User: The target is the BppU N-terminal domain-containing protein from Rhizobiaceae: MFEARFEQVSNRADWVQPFEIVDDDTGETITDFTGVEVTIEVREQGSSYARLSASIDNGKITDLGNGVLEWQFPRSDMTGLCSGSYEIGVTIERDDLTTQYLIGIVPIVDGIVSI

The starting minibinder is: MKILKVEPGKIYVEYDGGRYVARGYRSKSGENLNVQVALVDENGEIDLDSWLVILRFNPNAPEEEFEPYEFTEEELREILERAKKRYREYRARQ

Predicted starting complex, target first:
Amino acid sequence: MFEARFEQVSNRADWVQPFEIVDDDTGETITDFTGVEVTIEVREQGSSYARLSASIDNGKITDLGNGVLEWQFPRSDMTGLCSGSYEIGVTIERDDLTTQYLIGIVPIVDGIVSI
Amino acid sequence: MKILKVEPGKIYVEYDGGRYVARGYRSKSGENLNVQVALVDENGEIDLDSWLVILRFNPNAPEEEFEPYEFTEEELREILERAKKRYREYRARQ
Repeated sequence: MFEARFEQVSNRADWVQPFEIVDDDTGETITDFTGVEVTIEVREQGSSYARLSASIDNGKITDLGNGVLEWQFPRSDMTGLCSGSYEIGVTIERDDLTTQYLIGIVPIVDGIVSI
Repeated sequence: MKILKVEPGKIYVEYDGGRYVARGYRSKSGENLNVQVALVDENGEIDLDSWLVILRFNPNAPEEEFEPYEFTEEELREILERAKKRYREYRARQ
């Protein structure tokens, strides 16, 4: 059993990650999010409770243009997280369908104050 | 395009005057793909602030586990051309 992995992030720093979503039917990046909601959730492995949640609606996913999205969690959100492995999932709401997709594991590590 | 190094789960590539690392994960069904690309500096170190995540998935397919994905040369060229365009766009916006 294998899971996709992301680079580790510090629980003492902002987490800013650009990403794109490619429509499998067209092979093109989705660039128009009218009527589309995207949500990124981060939770402890085995938990059903999201420790972090970013969406277009709550403002923690920003549309940078030309199909590039960016999830953002300020340091104040990150400092509440214990070090460990976390699951990242995406939920897409489009055309009255909601799908959720586990996209990988991110190690969250303890930040050193002087770094 | 020139392959510089292959590590478990990562491929380092020189493409069009730039250096990159790419890694990919594909769902067992093949319906979903998680591609990650970053810039690599002159010392061979990954620029950790440059990671770009490209997600392809069928919205009608449920959650699946991923496996490491081996890129063909053609797929790598396409991915790197896309990433190069995005890095150019990022610089222009900052």

Advisor: Every structure and binding outcome here is computed from models of the complex, and none is measured.

User: The first step is R23F/Y25Q/F57P. On the binder's strands, Arg23 forms a salt bridge with target Glu7, Tyr25 meets target Phe2 and Ala4, and Phe57 meets target Ile21, Ile92 and Tyr101. What is the consequence for engagement?

Advisor: It is predicted to be far weaker, with no reliable pose. Losing a charge and two aromatic rings together leaves the cause open.

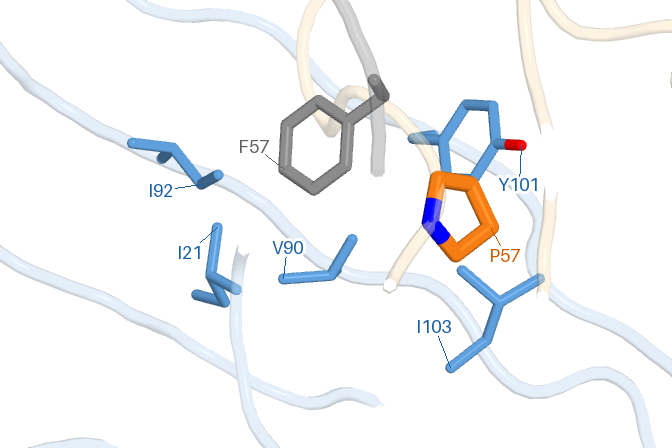
F57P, overlaid on the earlier pose near target Ile21, Ile92 and Tyr101, with the old side chain gray, the new one orange and target residues blue. Only one of the repeated predictions is pictured each time, with dashes for its possible hydrogen bonds; the description keeps to bonds found in a majority of the models.

User: Does binding survive L52I/F57E/E67S intact? Besides Phe57, this changes strand residue Leu52, against target Pro18, and loop residue Glu67, which grazes target Phe2.

Advisor: No, predicted binding falls sharply, and the binder cannot be confidently placed. A charge in Phe57's hydrophobic surroundings is a plausible but unisolated cause.

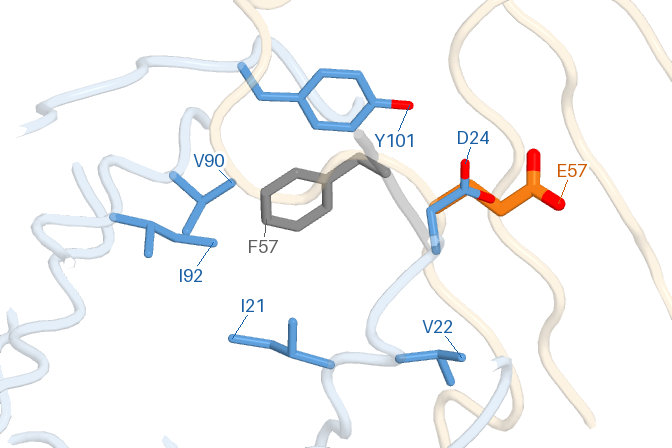
F57E, overlaid on the earlier pose near target Ile21, Ile92 and Tyr101.

User: Should R23K/E63K/E64R be avoided? Arg23 pairs with target Glu7, while loop residues Glu63 and Glu64 touch target Leu102, the latter faintly.

Advisor: Yes, predicted binding drops. Lys23 keeps the salt bridge, but Lys63 only brushes the target, and binder Phe66 loses target Tyr101. The loop's charge reversals may matter as much as the lysine at 23.

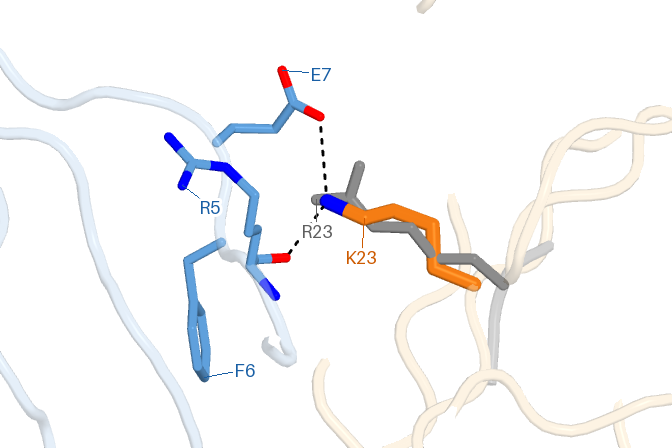
R23K beside target Arg5, Phe6 and Glu7.

User: Would R23M alone, at that same salt bridge, leave the binder binding any differently?

Advisor: Yes, much more weakly in the prediction, with no dependable pose. Methionine is long but uncharged, suggesting that target Glu7 needs a positive partner.

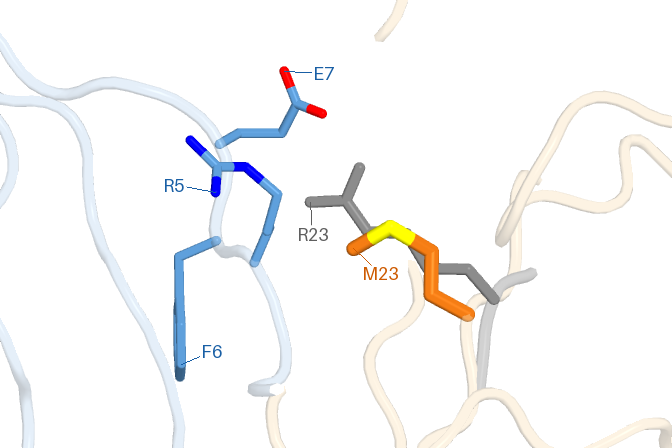
R23M beside target Arg5, Phe6 and Glu7.

User: Would E31A/N32I/L55Y be a step backward? Loop residue Glu31 lies near the like-charged target Asp24, and strand residue Asn32 meets target Tyr101. Leu55 touches target Ile103 and pairs its backbone with target Glu20 and Val22.

Advisor: Yes, predicted binding worsens greatly, and no convincing complex forms. Tyrosine might crowd the paired strands, though the mutations cannot be separated.

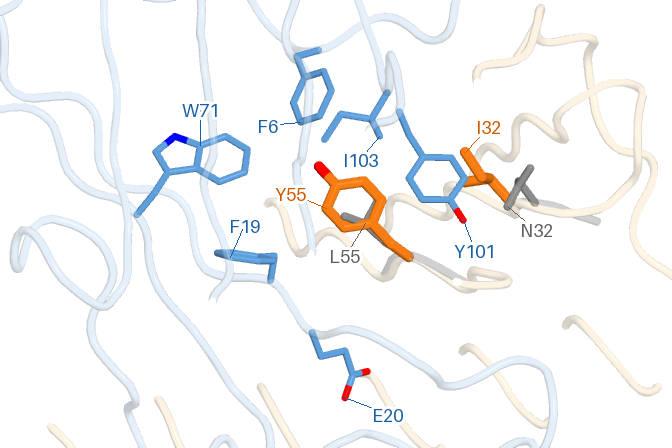
L55Y and N32I near target Phe19, Glu20, Tyr101 and Ile103.

User: Predict the effect of G24I/F66L. Strand residue Gly24 has no steady contact, and loop residue Phe66 rests against target Ala4, Tyr101 and Ile103.

Advisor: Engagement is probably stronger, and this becomes the incumbent, the best design so far. Leu66 keeps target Ala4 and Ile103 and adds a backbone hydrogen bond to Ala4. The smaller side chain may let the loop settle closer, while Ile24, making no lasting contact, could steady its strand.

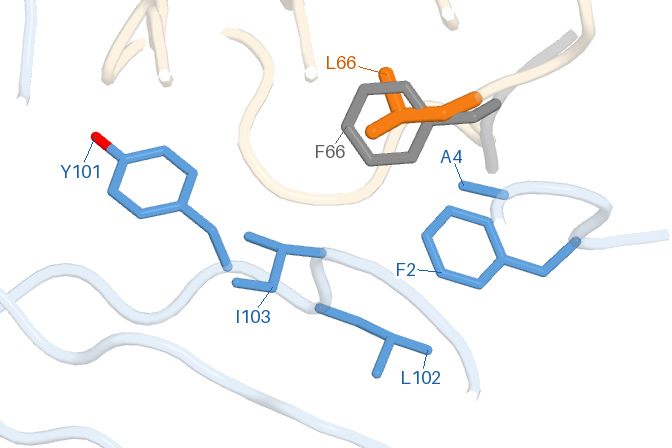
F66L among target Ala4, Tyr101 and Ile103.

User: Does binding come through N34S intact? Strand residue Asn34 hydrogen-bonds to the backbone of target Ile103.

Advisor: No, it is predicted to weaken. Ser34 keeps that bond, and binder Phe57 loses target Ile103, but other contacts appear, so the contacts offer no clear explanation.

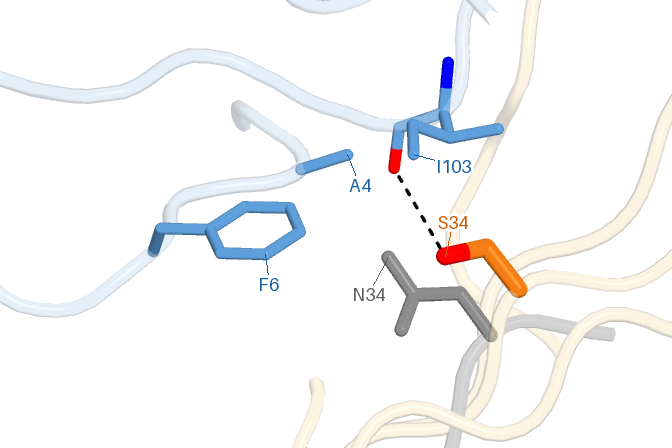
N34S near target Ala4, Phe6 and Ile103.

User: Is N32H/P68E one to avoid? In the incumbent, neither Asn32 nor loop residue Pro68 steadily touches the target.

Advisor: Yes, modelled binding declines. His32 reaches target Tyr101, Glu68 finds no lasting partner, and binder Phe57 gains backbone bonds while losing target Ile103. Why this adds up to a loss is unclear.

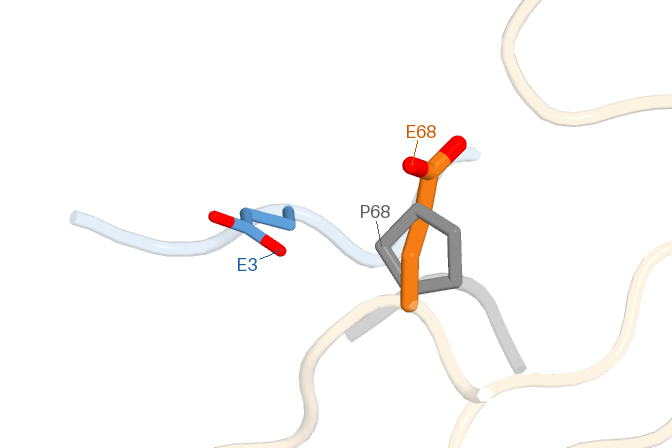
P68E near target Glu3.

User: Would N32H/E64D/K84L bind any differently from the incumbent? Asn32, Glu64 and helix residue Lys84 all lack steady target contacts.

Advisor: Yes, more strongly by prediction, making it the new incumbent. His32 lies against target Tyr101, Asp64 skims target residues 100 to 102, and binder Leu52 gains target Phe19 and Glu20. Leu84 stays off the interface. Ring contact with the tyrosine may help, but His32 also appears in the preceding, weaker variant.

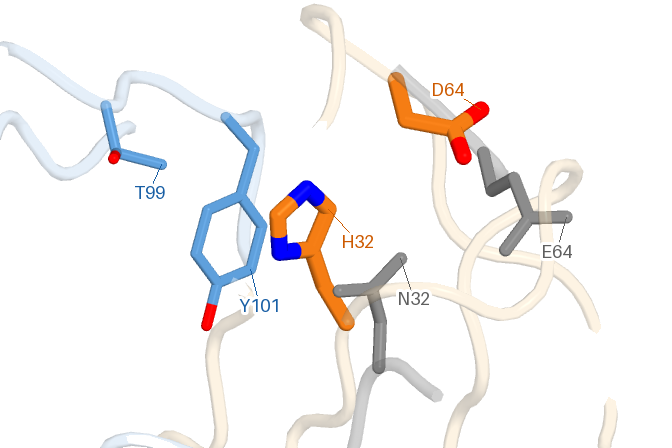
E64D and N32H near target Thr99 and Tyr101.

User: Would P68E alone be a step backward? Pro68 now touches target Phe2.

Advisor: No, it is a predicted step forward and joins the incumbent. Glu68 only grazes target Met1, but binder Tyr25 gains target Glu3 and a hydrogen bond to the Arg5 backbone. Removing proline may let this region adjust, a benefit that apparently depends on the surrounding sequence, given step eight.

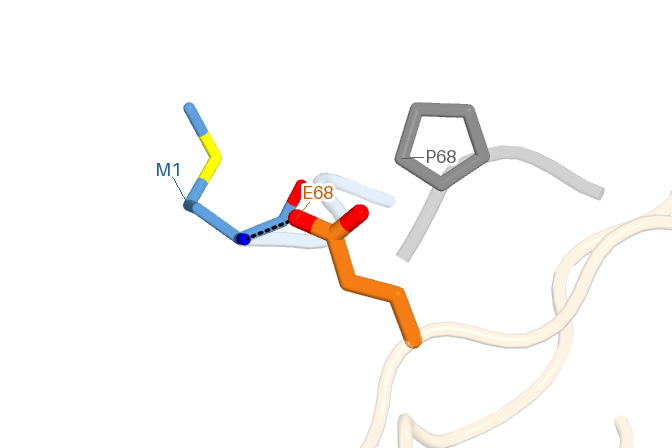
P68E near target Met1, with the old binder overlaid on the new pose.

User: What should P62R do to engagement? Loop residue Pro62 has no steady target contact.

Advisor: It probably weakens it greatly, as no trustworthy pose emerges. Contacts do not explain this; the proline may hold the loop in shape.

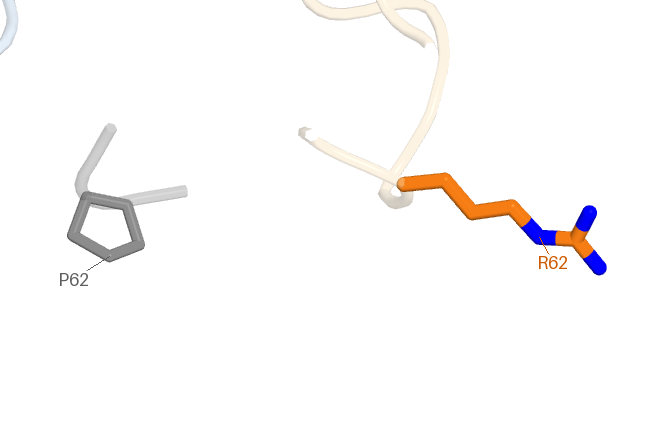
P62R, overlaid on the earlier pose, with no target residue close enough to draw.

User: Does binding survive R82H/R93S? On the helix, Arg82 hydrogen-bonds to the backbone of target Gly27, and Arg93 touches target Asn66.

Advisor: Yes, it is predicted to stay about level, so the incumbent stands. His82 meets target Val22 instead, and Ser93 loses contact, suggesting that neither arginine is essential.

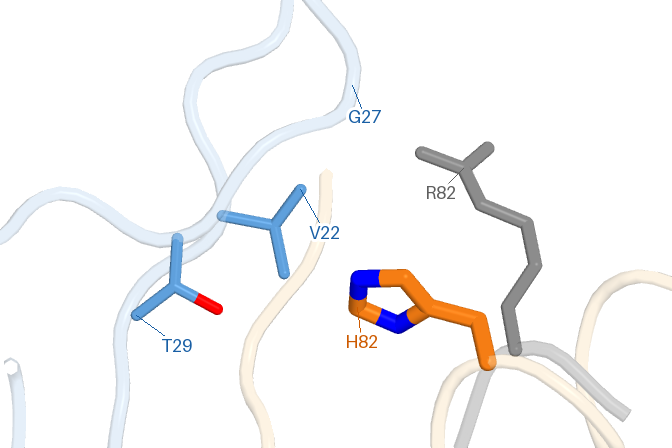
R82H near target Val22, Gly27 and Thr29.

User: Should L55Q/R82K be avoided? Leu55 still pairs with the target strand and touches target Ile103, and Arg82 bonds to target Gly27.

Advisor: Yes, predicted binding drops steeply, without a credible pose. Since position 82 tolerates histidine, the likelier cause is polar glutamine in leucine's hydrophobic spot.

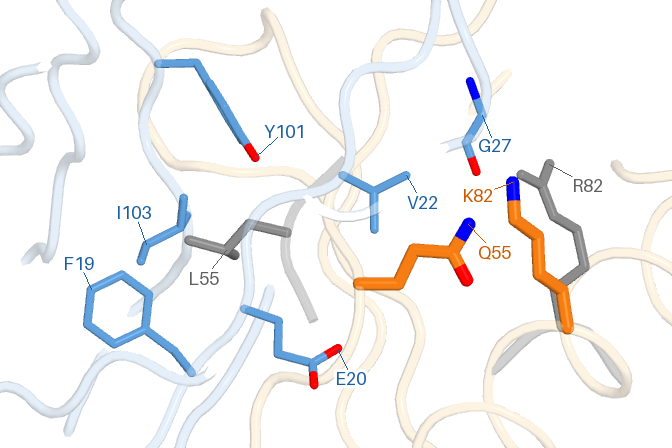
L55Q and R82K, overlaid on the earlier pose near target Val22, Gly27 and Ile103.

User: Would Y90R change binding? Helix residue Tyr90 covers target Pro18 and Val68.

Advisor: Yes, it is expected to be weaker. Arg90 keeps only Val68, and binder Arg86 loses its hydrogen bond to target Thr29. A flat ring presumably suits this nonpolar patch better than a flexible, charged chain.

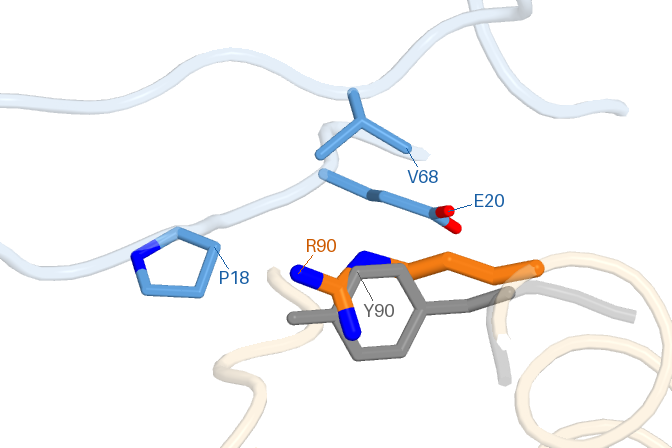
Y90R near target Pro18, Glu20 and Val68.

User: Is H32K/R56M a step backward? His32 touches target Tyr101. Strand residue Arg56 meets target Val22, forms a salt bridge with target Asp24 and bonds to Tyr101 through its backbone.

Advisor: Yes, computed binding worsens. Lys32 still reaches Tyr101, but Met56 retains only Val22. The lost salt bridge is a likely cost, though lysine may contribute.

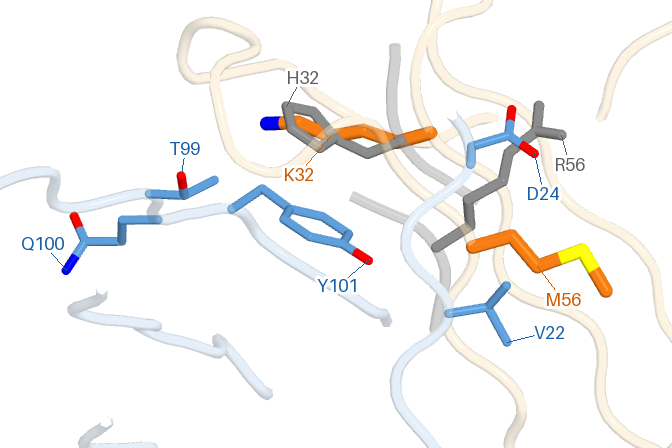
R56M and H32K near target Val22, Asp24 and Tyr101.

User: Predict the consequence of L55R/F57V. Both old residues pair backbones with the target. Leu55 touches target Ile103, and Phe57 now nestles among target Ile21, Val22, Asp23, Ile30, Ile92 and Thr99.

Advisor: Engagement is probably far weaker, and the model settles on no pose. Burying a charge or underfilling Phe57's pocket could each be responsible.

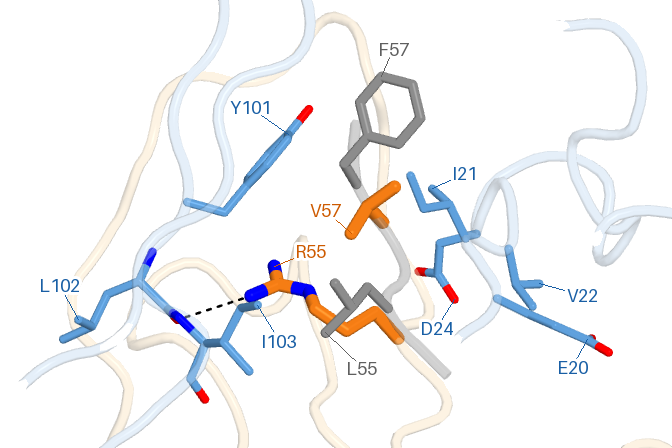
F57V and L55R, overlaid on the earlier pose near target Ile21, Val22 and Ile103.

User: Does binding hold up under H32F/F57Y, which changes the ring against target Tyr101 and the ring in that pocket?

Advisor: Yes, it is predicted to be essentially unchanged, and the incumbent stays. Phe32 adds target Ile103, while Tyr57 keeps the pocket contacts and adds target Tyr101. Staying aromatic probably preserves the fit, though extra contacts bring no clear gain.

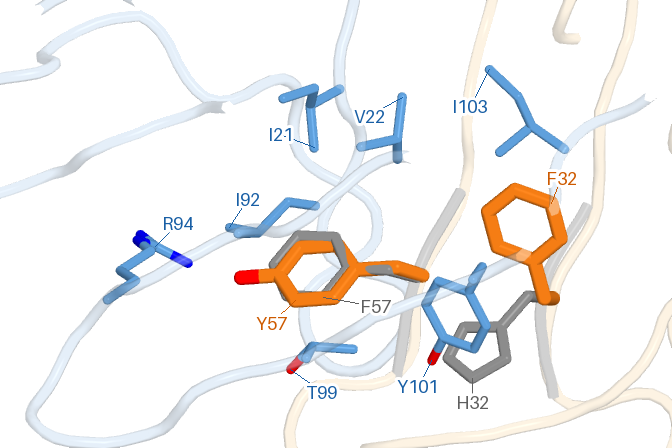
F57Y and H32F near target Ile21, Ile92, Tyr101 and Ile103.

User: Should H32L/P62S be avoided? His32 rests on target Tyr101, and Pro62 has no steady partner.

Advisor: Not necessarily; it is predicted to be neutral and does not replace the incumbent. Leu32 touches target Tyr101 and Ile103, so a ring seems optional there. Ser62 makes no steady contact, and its tolerance suggests that P62R suffers from arginine's bulk or charge more than from losing proline.

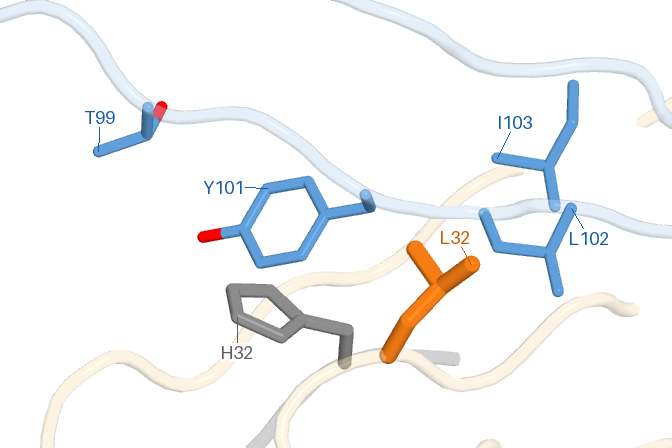
H32L near target Tyr101 and Ile103.

User: Which design is best overall, and what does this target want?

Advisor: The best carries G24I/N32H/E64D/F66L/P68E/K84L and is predicted to bind far better than the start, with a confidently modelled interface: MKILKVEPGKIYVEYDGGRYVARIYRSKSGEHLNVQVALVDENGEIDLDSWLVILRFNPNAPEDELEEYEFTEEELREILERALKRYREYRARQ

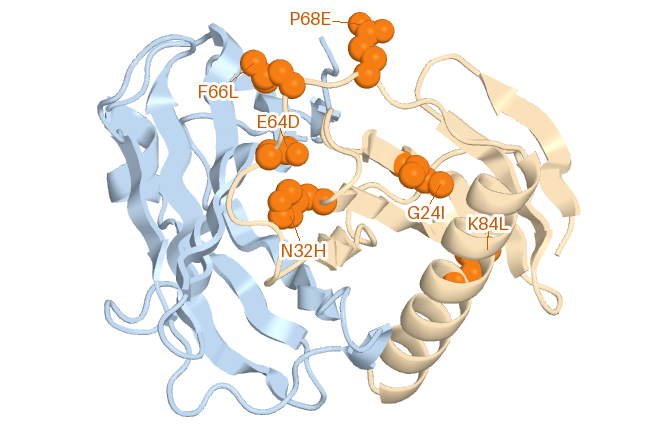
The final complex, with the target pale blue, the binder pale orange and side chains that differ from the start as orange spheres.

The predictions favor a binder strand whose residues 53, 55 and 57 pair backbones with the target between Pro18 and Asp24. Along it, they favor leucine at 55 against target Ile103, arginine at 56 facing target Asp24, and phenylalanine or tyrosine at 57 near target Ile21 and Ile92, although these positions change only alongside others.

Elsewhere on the binder, they favor a positive charge at 23 for target Glu7, asparagine over serine at 34, and tyrosine over arginine at 90 for target Pro18 and Val68. Histidine, phenylalanine or leucine suits 32, beside target Tyr101. Leu66 arrives in an improving pair, and Glu68 helps in the later background.

They disfavor removing the charge at 23, arginine at 62, and variants that put polar or bulkier residues at 55 or give up the ring at 57.